Designing a Minibinder against a Cyanobacterial DUF1823 Protein

The target is a DUF1823 domain-containing protein from Cyanobacteriota; the stretch used here may be only one domain of it. The binder is a minibinder of 82 residues, with three strands, a loop and two helices.

Target sequence: MGITITDELLWAILKDELSDAEANALVWQALGYVWDEAQSCWKTDLVAPEWRQDYPEPPDFIASRPATVKLTRSIPAPYKQLLKEELGFAGYSINELVPRKTRRATMTNWLLAYRRSQQD
Starting binder sequence: SKKYFIIKKITMDEDGDVYLEYKTEDGEENELFNALFIKEDEKVIKKLVKKYGKKGKEIEITKKELEKIVKEVKEEEKKKKQ

Predicted structure:
């Protein structure tokens, strides 16, 4: 199951044009979480063991610092700068500390890394 | 009364990426990696690490002190382009 991650979609996250719920859903889907409507539960058989063990239900990456930290740390080393290198995102000023924005940007960089890994 | 953010911890991984644990003025805690900073702020972070970056050391920075460091980085960049 693949999702299509376009530059336009990624910029929509950065520009606050995608909601928190929509941004979370993209990351959840890429991680392999599938909502089973008939059973009203999350199916995690496609989710890596280290994620499903900690998160049998997918976390809110914007509200949960531990979830955001795990996501940040999971970005492969070659892909940690993709927001700037591929998307041209200038970043945020250090003196403007807005965790919601920075966590959404983390999710965007993770989705870029995911997209790049699908191209291998 | 001072207003500032607290950089609680600065970490550098094996690839040279810098991570900040910080606390906002209203008490919310977060962790950033340097890919989220503008180019000038990345140099500010590197200068902070150089100036204060002992392992495990909590750093408190006023907004005025941060502005001073930003100004120093801008002046250094201007001299490079002369």
């Amino acid at each position: 199951m693949g999702i299509t991650i376009t530059d336009e979609l990624l910029w929509a996250i950065l520009k606050d044009e995608l909601s928190d719920a929509e941004a979370n859903a993209l990351v959840w889907q890429a991680l392999g979480y599938v909502w089973d409507e008939a059973q009203s539960c999350w199916k995690t058989d496609l989710v890596a063991p280290e994620w499903r063990q900690d998160y049998p239900e997918p976390p809110d990456f914007i509200a949960s610092r531990p979830a955001t930290v795990k996501l940040t740390r999971s970005i492969p080393a070659p892909y940690k700068q993709l927001l700037k290198e591929e998307l041209g995102f200038a970043g945020y000023s250090i003196n403007e500390l807005v965790p919601r924005k920075t966590r959404r940007a983390t999710m965007t960089n993770w989705l870029l890394a995911y997209r790049r890994s699908q191209q291998d | 009364s001072k207003k500032y953010f607290i950089i609680k911890k600065i970490t550098m991984d094996e690839d040279g990426d810098v991570y900040l644990e910080y606390k906002t003025e209203d008490g919310e805690e977060n962790e950033l990696f340097n890919a989220l900073f503008i180019k000038e702020d990345e140099k500010v972070i590197k200068k902070l690490v150089k100036k204060y970056g002992k392992k495990g050391k909590e750093i408190e920075i006023t907004k005025k002190e941060l502005e001073k460091i930003v100004k120093e980085v801008k002046e250094e960049e201007k001299k490079k382009k002369q």

The site on the target combines helices with the loop that runs from F89 to V98. It offers two kinds of surface: positively charged side chains (R65, R73, K80, K84 and R103) and nonpolar ones (among them I75, I94, L97 and P99). In the starting model, the binder's strands and loop cover most of this site, and its helices reach I94. Every structure and every effect on binding described here was computed by a structure prediction model, and none was measured. Each step below was compared with the running best, the design that later mutations were built on.

Step 1 combined three mutations: Y to F at position 22, K to F at position 23 and A to L at position 35. The triple mutant ranked worse, and the starting design remained the running best. Y22, on strand 2, had lain against the target's L97, and A35, in the loop, against Q81; K23 had no lasting contact. The variant's interface was not modelled confidently enough to read. Two of the changes put nonpolar side chains where contact was slight or absent, which may have gained little, but the three cannot be separated.

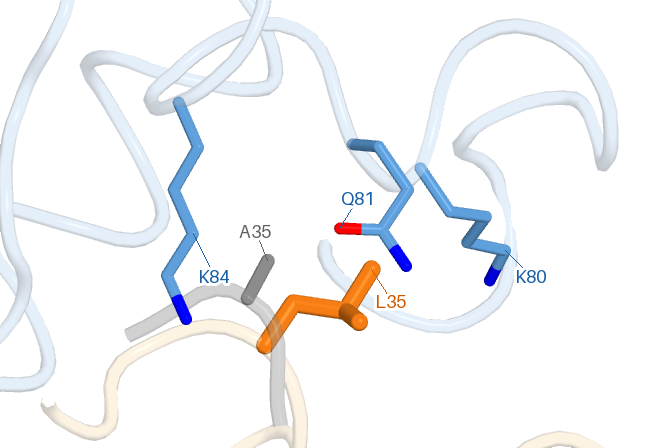
A to L at position 35, with the old side chain in gray, the new one in orange and the target's K80, Q81 and K84 in blue. Each close-up shows one of several predicted models, with close polar atoms joined by dashes; the discussion ignores those that don't recur across predictions.

Step 2 brought together D to Q at position 13, E to Y at position 28 and L to F at position 48. Predicted affinity fell, and the running best was unchanged. D13 had formed a salt bridge with the target's K80, and E28 had rested against P99, while L48 only grazed I94. The new contacts could not be read with confidence. Glutamine has no charge to offer K80, which may be part of the loss.

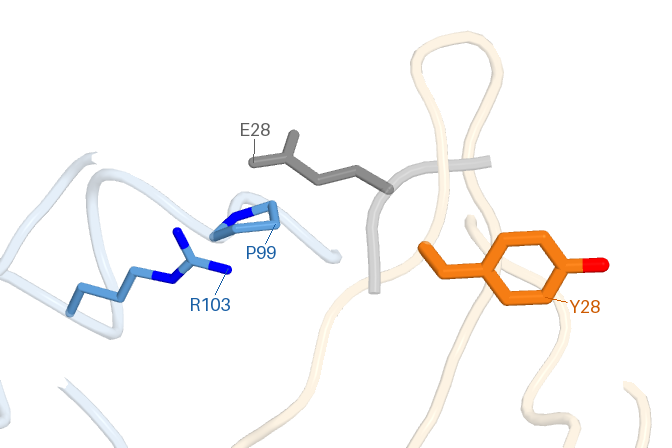
E to Y at position 28, near the target's P99 and R103.

Step 3 was a single mutation, Y to N at position 4. The modelled interaction got stronger, and this variant became the running best. Position 4 lies in a loop at the start of the binder and had no lasting contact with the target before or after. Elsewhere, L20 and I45 even lost their contacts with I94. The contacts therefore do not explain the gain.

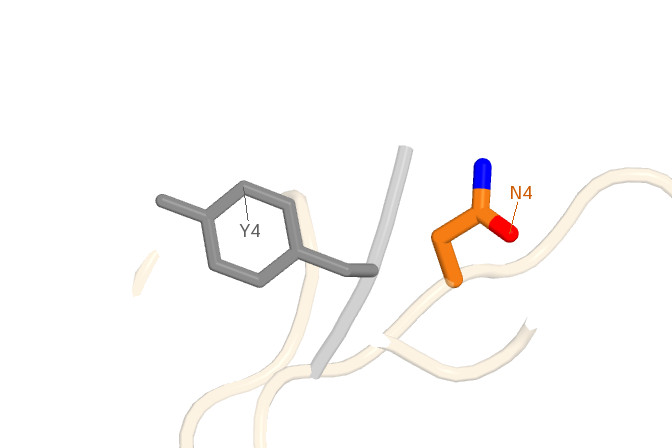
Y to N at position 4, with no target residue close enough to be drawn.

Step 4 tested E to H at position 21. The variant was a poorer predicted binder, so the Y4N design stayed the running best. E21, on strand 2, had paired with the target's R65 in a salt bridge; no dependable contact could be read for H21. Histidine lacks glutamate's negative charge and can itself become positive, a likely poor match for arginine.

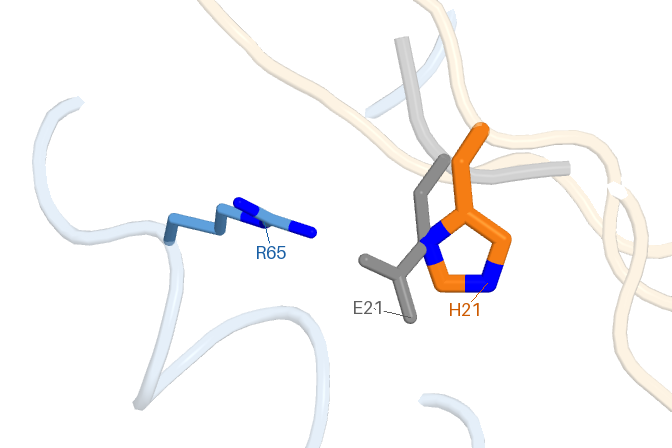
E to H at position 21, facing the target's R65.

Step 5 tested D to K at position 41. Predicted affinity fell sharply, and the running best stood. D41, on helix 1, had used its side chain to hydrogen-bond to the backbone of the target's I94. The model gave no trustworthy position for K41. Lysine reverses the charge and removes the carboxylate that made this bond, which probably accounts for much of the loss.

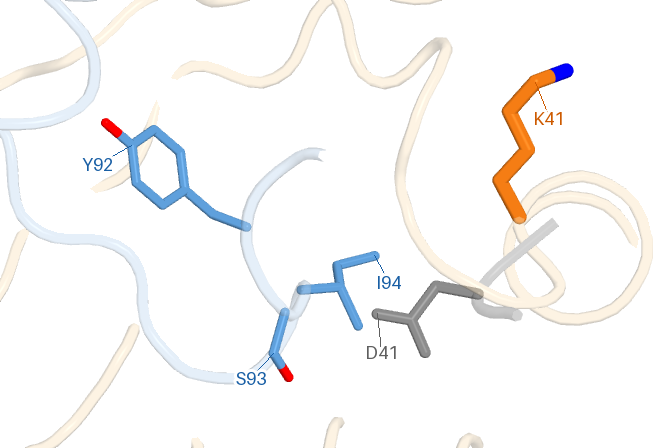
D to K at position 41, beside the target's Y92, S93 and I94.

Step 6 tested E to D at position 29. The variant ranked worse and was not carried forward. On strand 3, the backbone of E29 had hydrogen-bonded to the target's R103. The variant's contacts were too uncertain to compare. Aspartate keeps the charge on a shorter side chain, but the contacts do not show why that should matter.

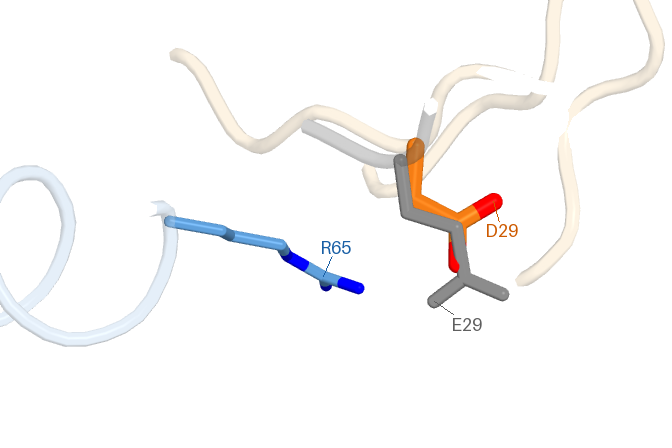
E to D at position 29, near the target's R65.

Step 7 tested E to A at position 28. The modelled interaction got weaker, and the running best was kept. E28, on strand 3, had lain against the target's P99, and no reliable contact was seen for A28. Alanine is smaller and uncharged, so it probably covers less of the proline and gives up a negative charge on a site rich in positive ones.

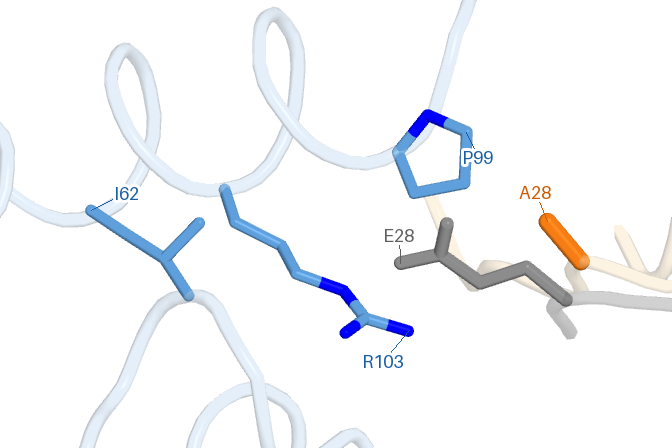
E to A at position 28, with the target's I62, P99 and R103.

Step 8 joined F to R at position 5, D to E at position 15 and N to D at position 34. The combination was a far poorer predicted binder, and the running best did not change. F5, on strand 1, had sat against the target's N95 and L97; D15 and N34 had made only marginal contact with A77 and K84. The new interface was unreadable. Putting a charged arginine where an aromatic ring met L97 is a plausible cause, though the other two mutations may have contributed.

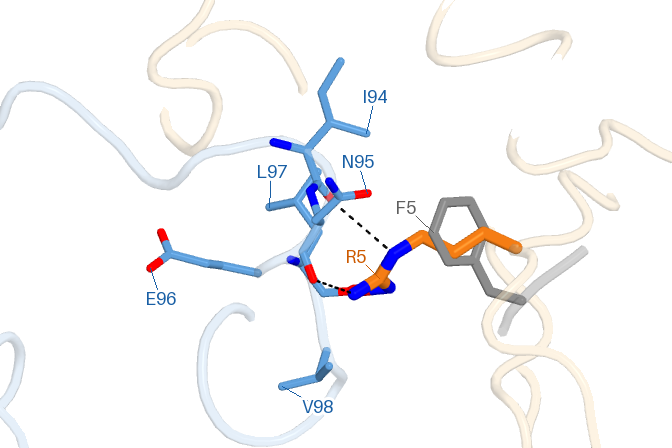
F to R at position 5, near the target's I94, N95, E96, L97 and V98.

Step 9 combined Y to H at position 19, Y to F at position 22 and E to S at position 29. Predicted affinity was essentially level, and the running best was retained. H19 lost Y19's contact with the target's R73 and its hydrogen bond to K80. F22 still covered L97 and P99 but, lacking the hydroxyl, no longer bonded to T102. S29 lost the backbone bond to R103 and only skimmed its neighbors. These losses cost little overall, perhaps because small effects offset one another.

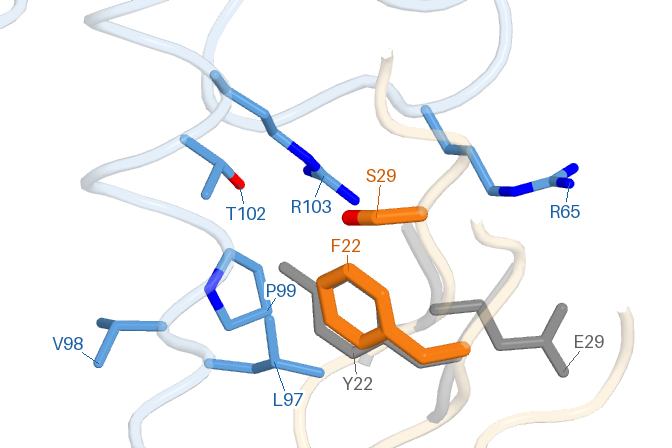
Y to F at position 22 and E to S at position 29, with the target's R65, L97, V98, P99, T102 and R103.

Step 10 tested D to S at position 17. The variant ranked better and became the running best, now carrying N4 and S17. D17, on strand 2, had made a salt bridge with the target's K80, whereas S17 hardly reached it. D15 came to rest against A77, and L20 regained I94. Whether those gains outweighed the lost salt bridge cannot be told from the contacts.

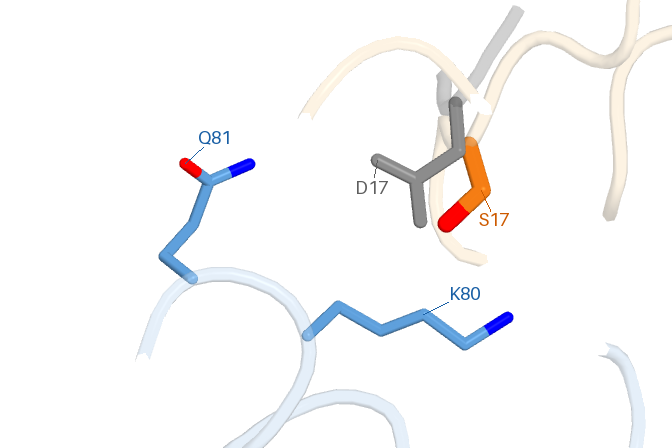
D to S at position 17, near the target's K80 and Q81.

Step 11 grouped K to W at position 3, T to L at position 24 and E to D at position 28. The modelled interaction became much weaker, and the running best held. T24 and E28 had both rested against the target's P99, while K3 had touched nothing steadily. No confident contacts emerged for the variant, so the loss cannot be assigned to any one mutation.

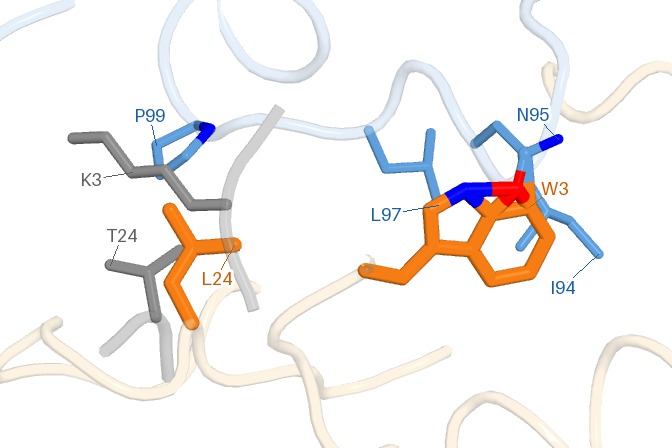
T to L at position 24 and K to W at position 3, with the target's I94, N95, L97 and P99.

Step 12 grouped Y to D at position 19, F to P at position 33 and L to R at position 66. Predicted affinity dropped heavily, and the running best was untouched. Y19 had covered the target's T72 and R73 and bonded to K80; F33, on strand 3, had filled a space among T72, I75, K80 and N109; L66, on helix 2, had met I94. The variant's pose was not dependable. Each mutation removed an aromatic or nonpolar side chain from a contact, which probably hurt, in unknown shares.

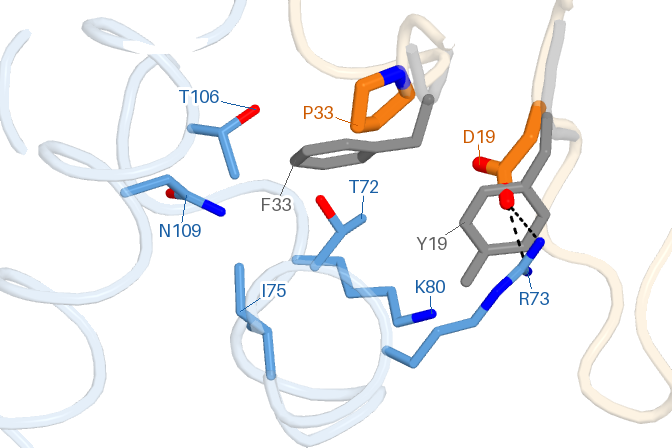
F to P at position 33 and Y to D at position 19, among the target's T72, R73, I75, K80, T106 and N109.

Step 13 tested E to T at position 21. The variant ranked about level with the running best, which was kept. The salt bridge to the target's R65 was gone, T21 only brushed that arginine, and L20 again lost I94. Unlike histidine, threonine cannot turn positive beside R65, which may be why it was better tolerated.

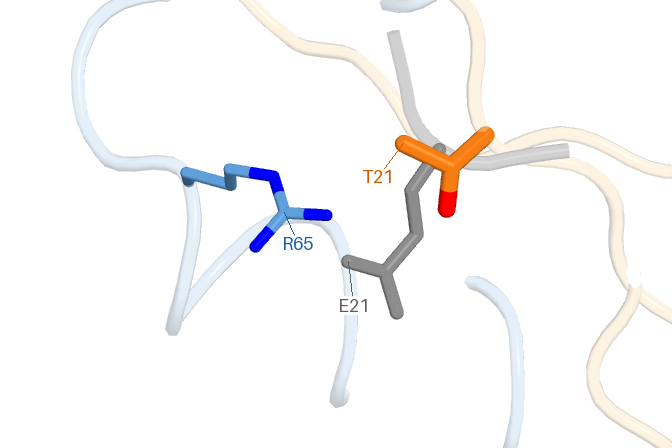
E to T at position 21, facing the target's R65.

Step 14 tested E to Q at position 28. The variant was a poorer predicted binder and was set aside. Q28 still lay against the target's P99, as E28 had. Elsewhere, F5 exchanged N95 for I94, while L20 and V44 lost I94. Since glutamine nearly matches glutamate in size, the missing negative charge is a likely contributor.

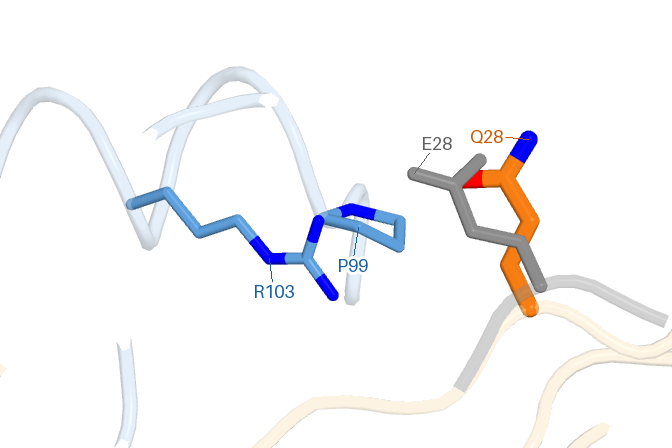
E to Q at position 28, near the target's P99 and R103.

Step 15 combined A to G at position 35, I to N at position 38 and L to F at position 66. The modelled interaction got much stronger, and the variant became the running best. In the loop, G35 lost its backbone hydrogen bond to the target's K84. N38 kept the backbone pairing with Y92 and added a side-chain bond to the backbone of the same residue, though it gave up S93. F66 still covered I94. Farther off, S17 gained a hydrogen bond to K80 and Y22 one to the backbone of L97, while L20 and V44 lost I94. Asparagine's polar side chain suits an exposed backbone, but the three mutations were never tested apart.

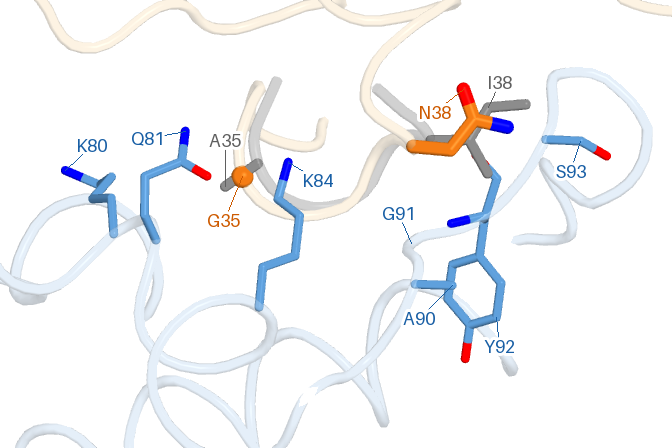
I to N at position 38 and A to G at position 35, with the target's K80, Q81, K84, A90, G91, Y92 and S93.

Step 16 tested F to M at position 33. Predicted affinity fell, and the running best stayed in place. M33 still touched the target's T72, I75, K80 and N109 but lost T106. The side-chain bonds from Y22 to L97 and from N38 to Y92 also disappeared. Methionine has no aromatic ring, and its flexible chain may fill this space less well.

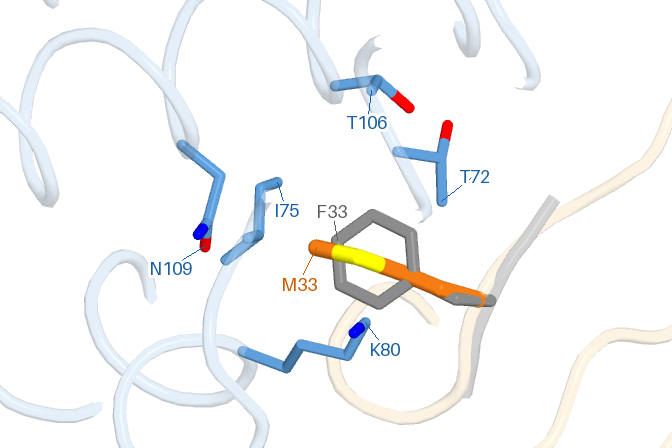
F to M at position 33, among the target's T72, I75, K80, T106 and N109.

Step 17 tested F to L at position 37. The variant ranked worse, leaving the running best as it was. L37 kept the backbone bond to the target's K84 and the contact with L97, and even added I94. However, S17 lost its bond to K80 and Y22 its bond to L97. The local contacts do not explain the result; the lost aromatic ring may matter.

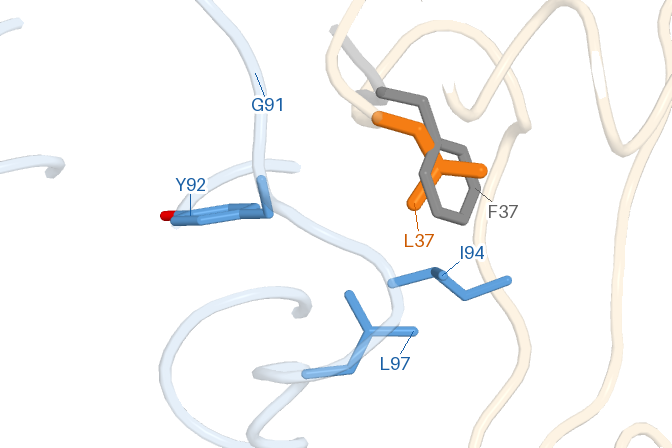
F to L at position 37, near the target's G91, Y92, I94 and L97.

Step 18 tested D to L at position 15. The modelled interaction weakened, and the mutation was not kept. L15 rested against the target's A77 just as D15 had, but the hydrogen bonds from S17 to K80 and from N38 to Y92 were lost. Losing a negative charge on this largely positive site may have contributed.

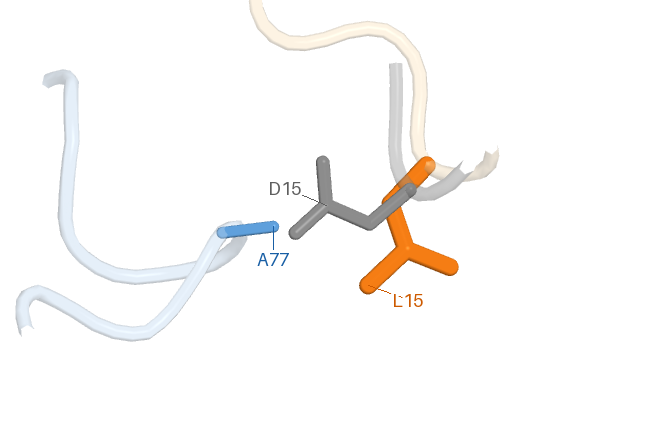
D to L at position 15, beside the target's A77.

Step 19 tested N to Y at position 30. The variant was a poorer predicted binder, and the running best again stood. Y30 spread over the target's L97, V98, P99 and T102 and bonded to the backbone of L97, but N30's hydrogen bonds to T102 and R103 were gone. Y22 lost its own bond to L97, and T24 lost P99. The larger contact area apparently did not repay those polar losses.

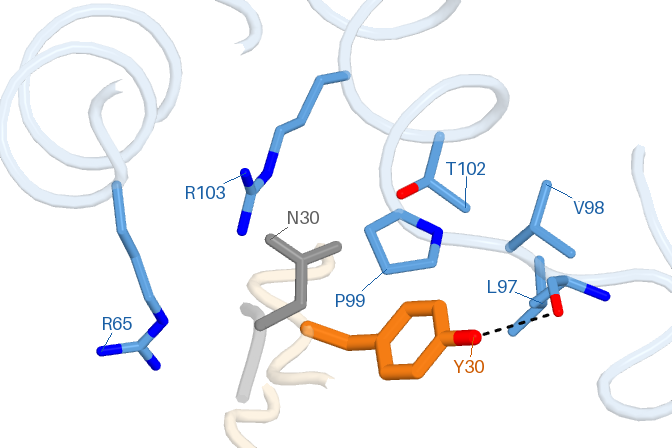
N to Y at position 30, with the target's R65, L97, V98, P99, T102 and R103.

The overall best was therefore the design from step 15, which differs from the start by Y4N, D17S, A35G, I38N and L66F and ranks far better in the predictions.

Final binder sequence: SKKNFIIKKITMDEDGSVYLEYKTEDGEENELFNGLFNKEDEKVIKKLVKKYGKKGKEIEITKKEFEKIVKEVKEEEKKKKQ

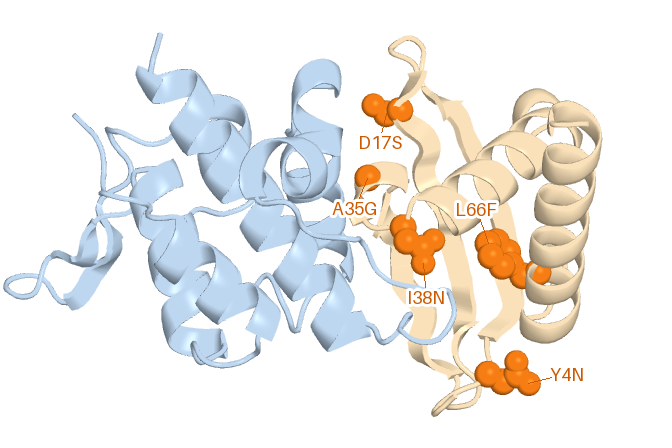
The whole final complex, with the target in pale blue, the binder in pale orange and the side chains that differ from the start as orange spheres.

For this target, the predictions favor aromatic side chains at two binder positions. F33 fills the space around T72, I75 and N109, and F37 lies against L97; methionine at the first and leucine at the second each ranked worse alone. A nonpolar side chain also appears to suit positions 5 and 66, which meet I94, although arginine was tried there only alongside other mutations.

Polar positions ask for more specific choices. E28 is best left as glutamate, since alanine and glutamine each lowered the ranking alone, and tyrosine and aspartate did so in combinations. D41 should stay acidic, given the large loss with lysine, and N30 is worth keeping for its bonds to T102 and R103. At position 15, aspartate is favored over leucine. N38 may help through the backbone of Y92, but it arrived with two other mutations.

Not every charged pair deserves protection. Serine ranked better than aspartate at position 17 despite the lost salt bridge, and threonine roughly equaled glutamate at position 21, where histidine did worse. Position 29 is less clear: aspartate alone ranked worse, yet serine was tolerated in a combination. The predictions thus favor avoiding positive charge at positions 5, 41 and 66, and not trading specific hydrogen bonds for bulk. They also leave room for gains away from the interface, as Y4N showed.